The target is the tail tube GTA-gp10-like protein from Hyphomicrobiales.

Target sequence: MSTLSVNGARGEVALRVGGVDLVIAAEIGRLAAVSTALECKSFIDLYQRLLGAEVAATMAAIQHLTVKGDAGQAVQELRLTDFTACKNAFTAALMHHVGEDAGKDAAVKEGETATKKSPSPSETG

Starting minibinder sequence: SDEAMAAEGKRRLERAAREGPGYAVEVDLLYEGFRKAAAISNPALRTEALSNELTVLEILERMIANQ

Modelled complex:
């Protein structure tokens, strides 16, 4: 049993579903796959469904956002008690996408990115 | 409070509609999301749903800011 490596700088987030360890990432192509599977009207529709912990959306996100680990087994072991962890992981992955854009914008302005001392604890924890 | 979250959402969505006219579909989805969240009868679930809508709204605001 090895710990899956998590590249927080690339927006990867650890997620454990049942007894299955996963690493997920909210890459645009993967988000598009989830959106297509759920027939979402836009990425906002997708985000609303993921953060709302809809069963179908949670399962599709596990299937398509997983970059490491056995997503199929994870879906089979998914339980009601896992939905909060899933929602939190999806939120963290999505916010990294938003934070990455803000970081680039802040780096250009520099004054707003005085938060370079701000570590990425959620990604390294 | 739930009332404060709903009022903040409405105010920010009105701003998003003005600043991001290319995002009309997304603004409409968030209006619907806030309306549905506010209609939830269970207080704990309503608070959580409103909080979720505010998180999604923040994402839209960032998309508009980067357009």
């Amino acid at each position: 049993m090895s710990t899956l490596s998590v590249n927080g700088a690339r927006g990867e987030v650890a997620l454990r579903v049942g007894g299955v360890d996963l690493v997920i990432a909210a890459e645009i192509g993967r988000l598009a796959a989830v959106s297509t599977a759920l027939e979402c009207k836009s990425f906002i529709d997708l985000y609303q469904r993921l953060l709302g912990a809809e069963v179908a959306a949670t399962m599709a996100a596990i299937q398509h956002l997983t970059v490491k680990g056995d997503a199929g087994q994870a879906v089979q072991e998914l339980r009601l008690t896992d939905f909060t962890a899933c929602k939190n992981a999806f939120t963290a992955a999505l916010m990294h996408h938003v934070g990455e854009d803000a970081g680039k914008d802040a780096a250009v302005k520099e004054g707003e990115t005085a938060t370079k001392k701000s570590p990425s604890p959620s990604e390294t924890g | 409070s739930d009332e404060a979250m709903a009022a903040e959402g409405k105010r920010r969505l009105e701003r998003a509609a003005r600043e991001g006219p290319g995002y009309a579909v997304e603004v409409d989805l968030l209006y619907e999301g806030f309306r549905k969240a506010a209609a939830i009868s269970n207080p704990a679930l309503r608070t959580e749903a409103l909080s979720n809508e505010l998180t999604v709204l923040e994402i839209l605001e960032r998309m508009i800011a980067n357009q």

All structures and binding changes here are computed, not measured, and reflect how a structure prediction model judges each variant's interface.

## Trial 1: p.Leu60Val

The mutation p.Leu60Val shortens a side chain on binder helix 3 that only grazes target Ile44. The modelled interaction gets weaker, so the starting design remains the template, the best design so far. The variant has no reliable placement on the target. Valine may reach Ile44 less well, and its β-branched shape is less suited to a helix.

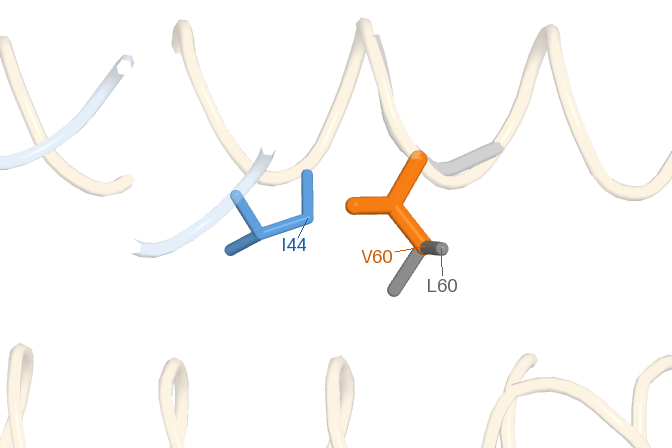
The p.Leu60Val variant laid onto the template's pose near target Ile44, with the old side chain gray, the new one orange and target residues blue. Each close-up shows one of several predicted models, with close polar atoms joined by dashes; some don't hold up in repeat predictions, and the text doesn't count them.

## Trial 2: p.Gly33Leu and p.Asn52Ile

Binder Gly33, on helix 2, lightly touches target Gln48. Binder Asn52, on helix 3, rests against target Leu51 and hydrogen-bonds to its backbone. With both made hydrophobic, the design is far less likely to bind, by the model, and is dropped. No dependable pose emerges. Isoleucine's side chain cannot make that hydrogen bond, and leucine may crowd Gln48; either could be responsible.

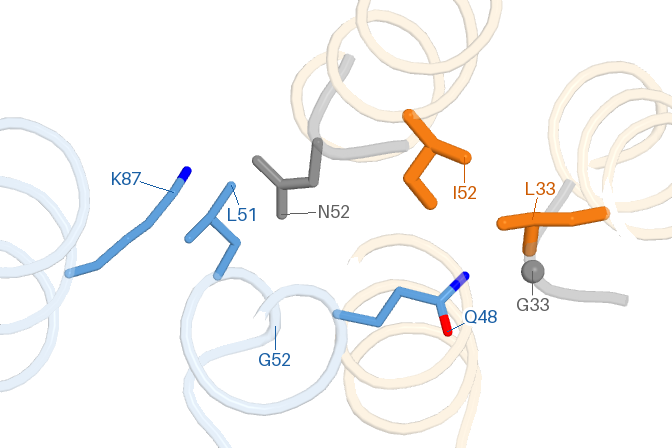
The mutations p.Asn52Ile and p.Gly33Leu laid onto the template's pose, with target Gln48, Leu51 and Lys87.

## Trial 3: p.Glu53Gln and p.Arg62Tyr

On binder helix 3, Glu53 hydrogen-bonds to target Gln48, while Arg62 brushes target Val98 and Ala102. Replacing them with glutamine and tyrosine is predicted to boost binding, and both enter the template. Gln53 keeps the bond to Gln48, so that contact needs no charge. Tyr62 lies against target Val98 and Asp101 and hydrogen-bonds to the latter. These contacts may help, but the two mutations' effects cannot be separated.

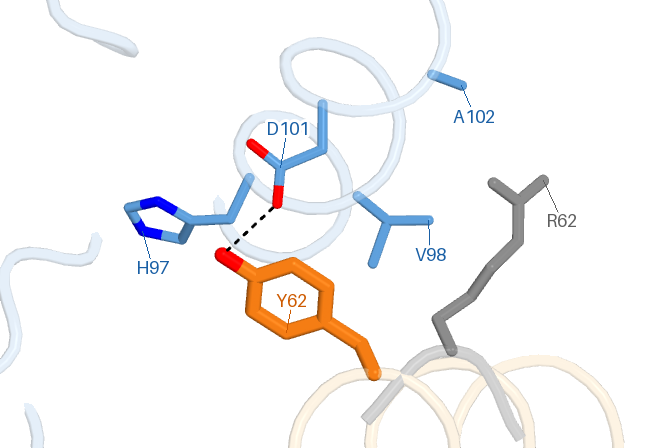
The mutation p.Arg62Tyr beside target Val98, Asp101 and Ala102.

## Trial 4: p.Glu26Ala and p.Leu29Ile

Both mutations fall on binder helix 2, where Glu26 sits against target Ser42 and Ile44, and Leu29 touches target Asp45 while its backbone hydrogen-bonds to target Gln48. The modelled interaction gets much weaker, and the template stands. The model cannot place this variant with confidence. Alanine probably gives up glutamate's contacts, and isoleucine's branching may disturb the neighboring backbone.

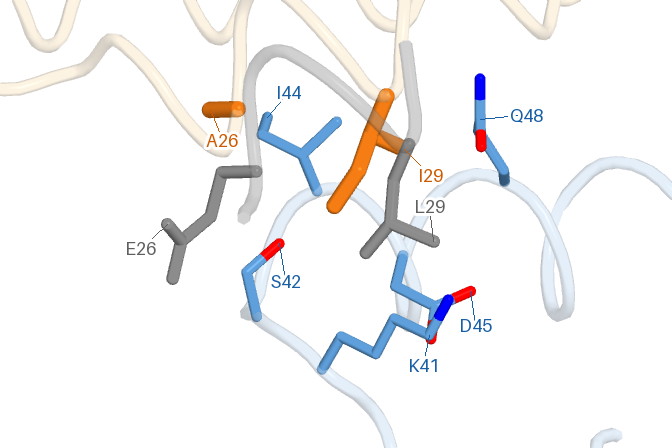
The mutations p.Leu29Ile and p.Glu26Ala with target Ser42, Ile44, Asp45 and Gln48.

## Trial 5: p.Glu48Met and p.Asn52Leu

Hydrophobic side chains replace two polar ones on binder helix 3: Glu48, which forms a salt bridge with target Lys87, and Asn52, which bonds to the backbone of target Leu51. The pair is predicted to diminish binding greatly and is discarded. No trustworthy pose remains. Neither new side chain can reproduce those bonds, suggesting that this patch needs polar partners.

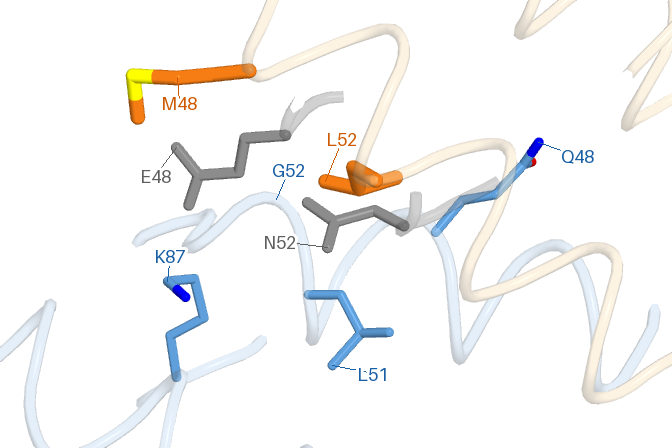
The mutations p.Asn52Leu and p.Glu48Met near target Leu51 and Lys87.

## Trial 6: p.Thr55Tyr

Binder Thr55, in the middle of helix 3, nestles against target Leu51 and Met95. With tyrosine there, the design is less likely to bind, by the model, so threonine stays. Tyr55 hydrogen-bonds to the backbone of target Leu94 and Met95 and touches Met95 and Val98. However, the binder shifts: its Asn52 loses the bond to Leu51, its Glu58 leaves Met95, and its Ile59 trades Met95 for Val98. The bulky ring seems to cost more elsewhere than it gains locally.

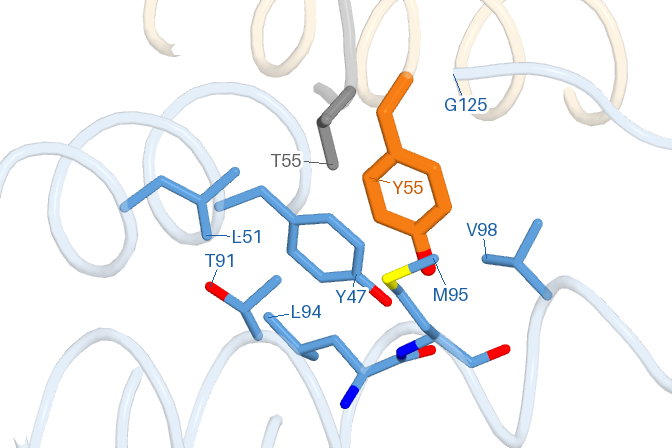
The mutation p.Thr55Tyr among target Leu51, Leu94, Met95 and Val98.

## Trial 7: p.Tyr62Met

Methionine replaces the binder tyrosine that contacts target Val98 and hydrogen-bonds to target Asp101. The modelled interaction gets weaker, and the template keeps Tyr62. In a shifted pose, Met62 touches only Val98. It has no hydroxyl to offer Asp101, which plausibly accounts for the decline in this template.

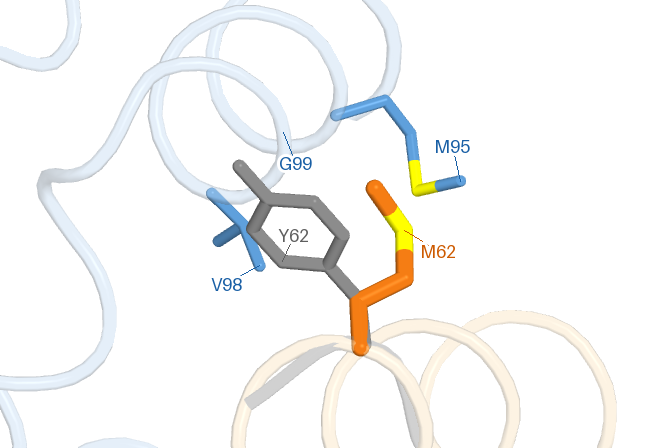
The mutation p.Tyr62Met near target Met95, Val98 and Gly99, with the old binder laid onto the new pose.

## Trial 8: p.Asn66Gln

Near the end of binder helix 3, Asn66 makes only glancing contact with target Asp101. Lengthening it to glutamine leaves predicted binding about the same, and the template is unchanged. Gln66 finds no consistent partner on the target, as might be expected of a peripheral position.

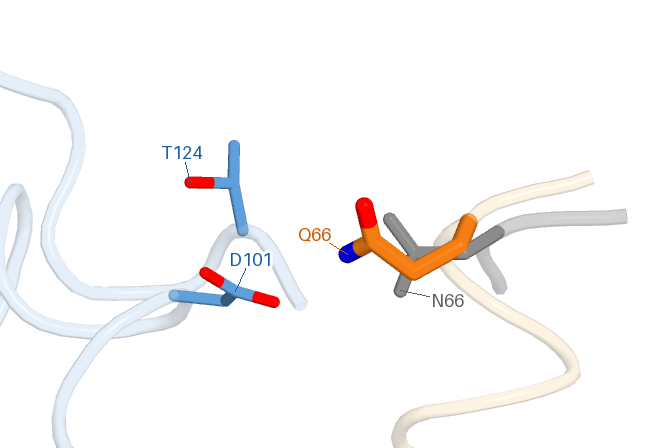
The mutation p.Asn66Gln with target Asp101 and Thr124.

## Trial 9: p.Leu29Gln and p.Tyr62Met

Binder Leu29, which contacts target Asp45 and Gln48, becomes glutamine, while binder Tyr62, against target Val98 and Asp101, again becomes methionine. This combination is predicted to diminish binding and is not kept. The pose moves: Gln29 retains the backbone bond to Gln48 and hydrogen-bonds to target Ser42 but leaves Asp45, while Met62 meets target Met95 and Val98. Since p.Tyr62Met is unfavorable alone, the effect of p.Leu29Gln is unclear.

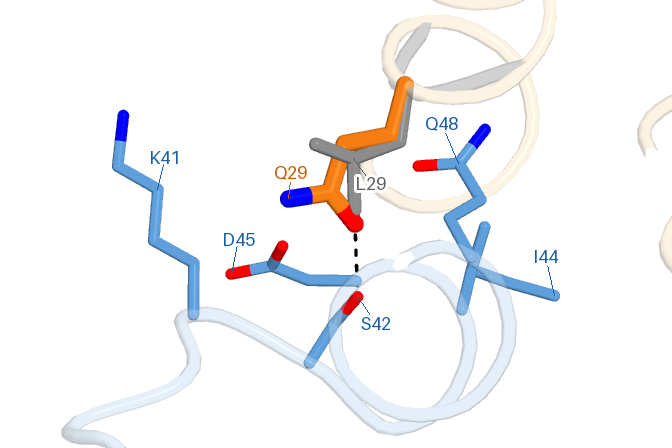
The mutation p.Leu29Gln near target Ser42, Asp45 and Gln48, with the old binder laid onto the new pose.

## Trial 10: p.Asn52Glu, p.Glu58Asp, p.Leu60Ile and p.Tyr62Arg

Along binder helix 3, Asn52 bonds to target Leu51, Glu58 touches target Met95 and Val98, Leu60 now rests on target Ile44, and Tyr62 contacts target Val98 and Asp101. When all four change, the modelled interaction gets far weaker, and the template stands. Without a reliable pose, the cause is uncertain. One candidate is binder Glu52, whose carboxylate cannot donate a hydrogen bond as asparagine's amide can.

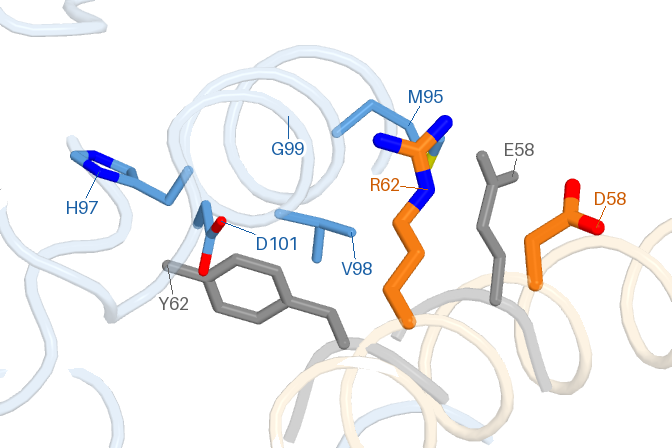
The mutations p.Tyr62Arg and p.Glu58Asp beside target Met95, Val98 and Asp101.

## Trial 11: p.Leu30His and p.Leu60Tyr

Binder Leu30 and Leu60 meet target Ile44 from helices 2 and 3, respectively. By the model, histidine and tyrosine in their places make the design much less likely to bind, so both leucines stay. The variant's position on the target is uncertain. Rigid, more polar rings probably fit around Ile44 less well, though either mutation could dominate.

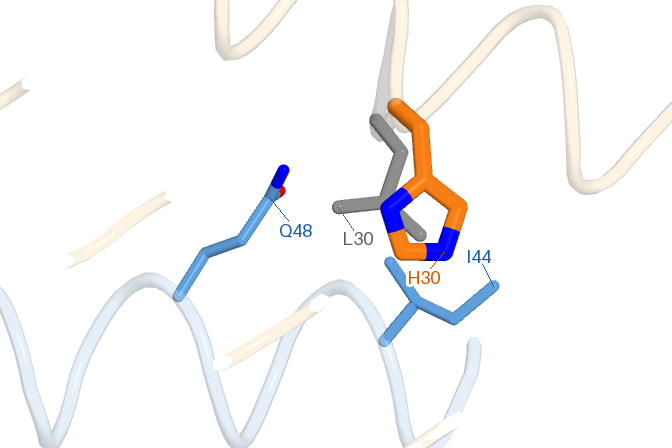
The mutation p.Leu30His with target Ile44 and Gln48.

## Trial 12: p.Ile59Met

On binder helix 3, Ile59 lies against target Tyr47 and Met95. The mutation p.Ile59Met is predicted to boost binding and joins the template. Met59 keeps both contacts and also reaches target Leu94. Its longer, flexible, unbranched side chain appears to fill this hydrophobic patch more completely.

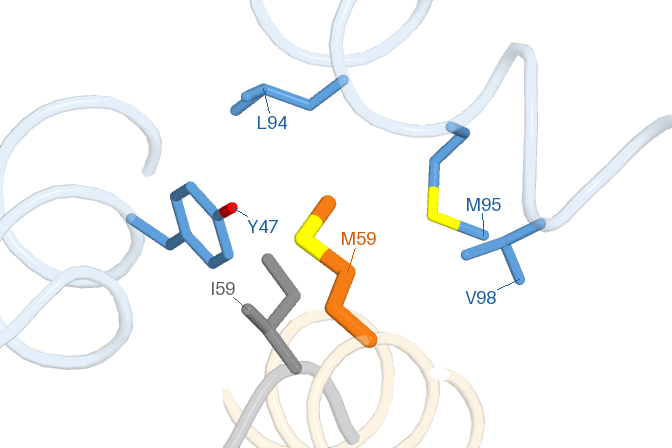
The mutation p.Ile59Met among target Tyr47, Leu94, Met95 and Val98.

## Trial 13: p.Glu26Lys

This mutation reverses the charge of binder Glu26, which rests against target Ser42 and Ile44. The modelled interaction gets much weaker, and glutamate is retained. The model finds no convincing pose. Ser42 lies just ahead of a target helix, and helix amino termini generally favor negative charge, which may be why lysine fits poorly.

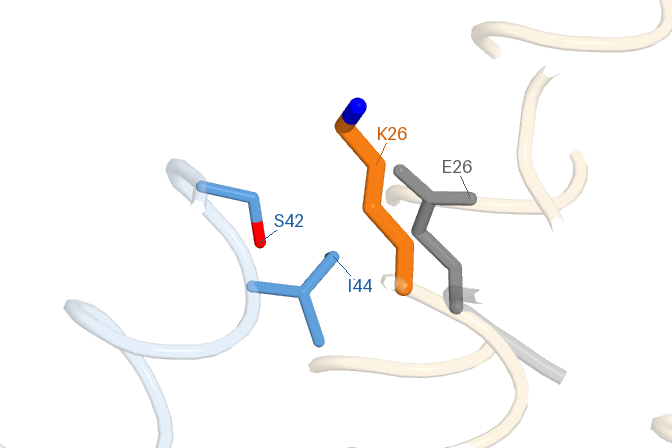
The mutation p.Glu26Lys beside target Ser42 and Ile44.

## Trial 14: p.Met5Phe, p.Val25Lys, p.Leu45Glu and p.Tyr62Arg

Binder Met5, Val25 and Leu45, on helices 1, 2 and 3, have no lasting contact with the target, whereas binder Tyr62 engages target Val98 and Asp101. With all four replaced, the design is more likely to bind, by the model, and becomes the template.

Phe5 and Glu45 still lack target partners, Lys25 grazes target Lys41, and Arg62 skims target Met95, Val98 and Gly99. The binder settles differently: its Asn52 gains a hydrogen bond to target Lys87 and its Met59 reaches Val98, while its Thr55 leaves Met95. The benefit may come from this repositioning, but no single mutation can be credited. The tyrosine's bond to Asp101 is evidently dispensable here.

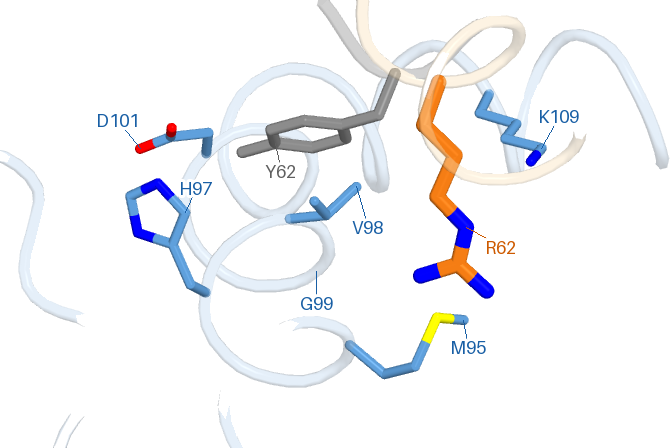
The mutation p.Tyr62Arg near target Met95, Val98, Gly99 and Asp101.

## Trial 15: p.Glu26Arg

Binder Glu26, still against target Ser42 and Ile44, now becomes arginine. The change is predicted to diminish binding sharply and is rejected. Arg26 keeps the contact with Ile44 but loses Ser42. Together with the lysine and alanine variants, this suggests a preference for negative charge here, although glutamate forms no salt bridge with the target.

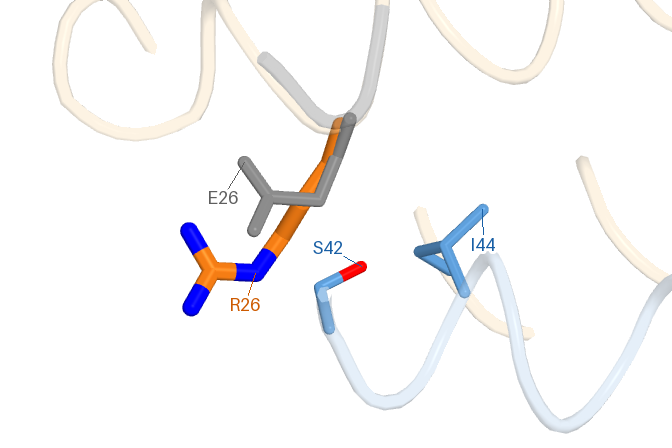
The mutation p.Glu26Arg with target Ser42 and Ile44.

## Trial 16: p.Gly33Tyr and p.Gln53Glu

Both binder positions face target Gln48, which Gly33 brushes and Gln53 holds by a hydrogen bond. The modelled interaction gets far weaker, leaving the template as it is. Glu53 keeps the bond, and Tyr33 contacts target Ile44, Asp45 and Gln48, hydrogen-bonding to Asp45. Binder Met63 also gains target Tyr47, and binder Asn66 bonds to the backbone of target Val98. Yet binder Leu29 loses its hold on Asp45 and Gln48, and binder Asn52 no longer packs against target Leu51. The ring may displace contacts more valuable than those it adds, though the restored charge could also contribute.

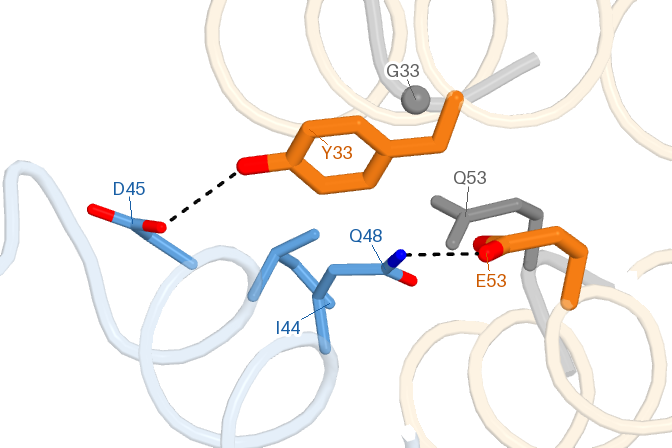
The mutations p.Gly33Tyr and p.Gln53Glu beside target Ile44, Asp45 and Gln48.

## Trial 17: p.Asn66Lys

In the current template, binder Asn66 rests on target Ala102. With lysine there, the design is about as likely to bind, by the model, so asparagine stays. Lys66 touches target Asp101 instead, without forming a salt bridge. Again, this end of helix 3 seems to matter little.

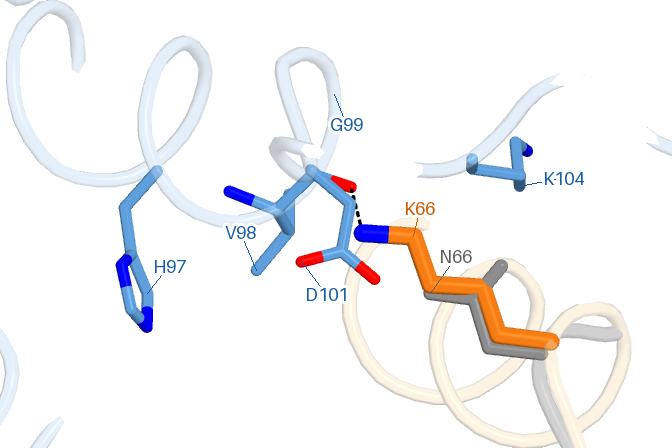
The mutation p.Asn66Lys near target Val98, Asp101 and Lys104, with the old binder laid onto the new pose.

## Trial 18: p.Glu48Asp and p.Asn52Phe

Binder Glu48 forms a salt bridge with target Lys87, and binder Asn52 hydrogen-bonds to both that lysine and the backbone of target Leu51. Substituting aspartate and phenylalanine is predicted to diminish binding severely, and neither is kept. The resulting pose is unreliable. Aspartate may be too short for the salt bridge, while phenylalanine adds bulk and cannot replace the amide's bonds.

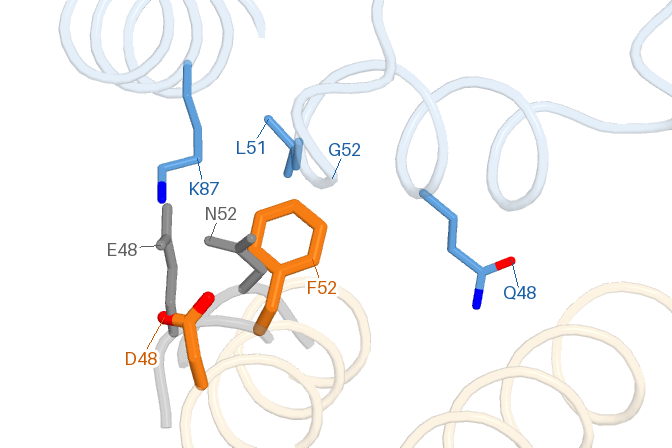
The mutations p.Asn52Phe and p.Glu48Asp with target Gln48, Leu51 and Lys87.

## The resulting design

The best design is the template from trial 14, which is far more likely to bind than the starting design, by the model, and has a confidently predicted interface. It carries p.Met5Phe, p.Val25Lys, p.Leu45Glu, p.Glu53Gln and p.Ile59Met, with position 62 back at its original arginine.

Final sequence: SDEAFAAEGKRRLERAAREGPGYAKEVDLLYEGFRKAAAISNPAERTEALSNQLTVLEMLERMIANQ

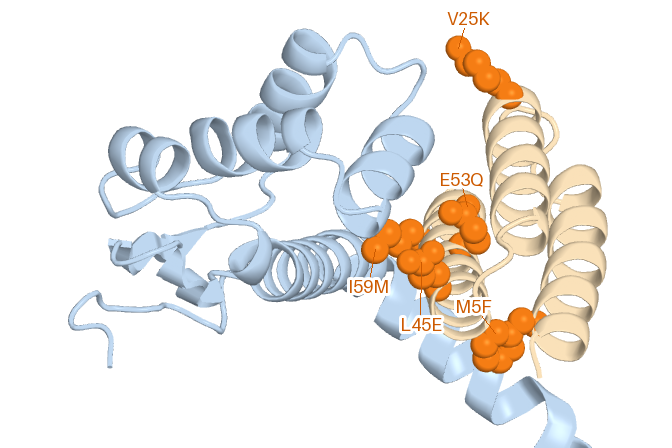
The whole final complex, with the target pale blue, the binder pale orange and side chains that differ from the start as orange spheres.

## What the target wants from a binder

The predictions favor a hydrophobic center built from aliphatic side chains. Binder Leu29, Leu30, Val56 and Leu60 gather around target Ile44, and a flexible methionine at binder position 59 reaches target Tyr47, Leu94, Met95 and Val98. That methionine is the only improvement traced to a single mutation.

Around this center, the model prefers polar binder residues: Glu26 beside target Ser42, Glu48 paired with target Lys87, Asn52 bonded to Lys87 and the backbone of target Leu51, and Gln53 bonded to target Gln48. Binder position 66 tolerates both substitutions tried, while position 62 accommodates tyrosine or arginine depending on the accompanying mutations.

The predictions argue against positive charge at binder position 26, valine at 60, methionine at 62 and tyrosine at 55. Every variant that enlarges Gly33 or replaces Asn52 also fares much worse, although each carries other mutations. New contacts appear most useful when they leave the existing hydrogen bonds around target Gln48 and Leu51 intact.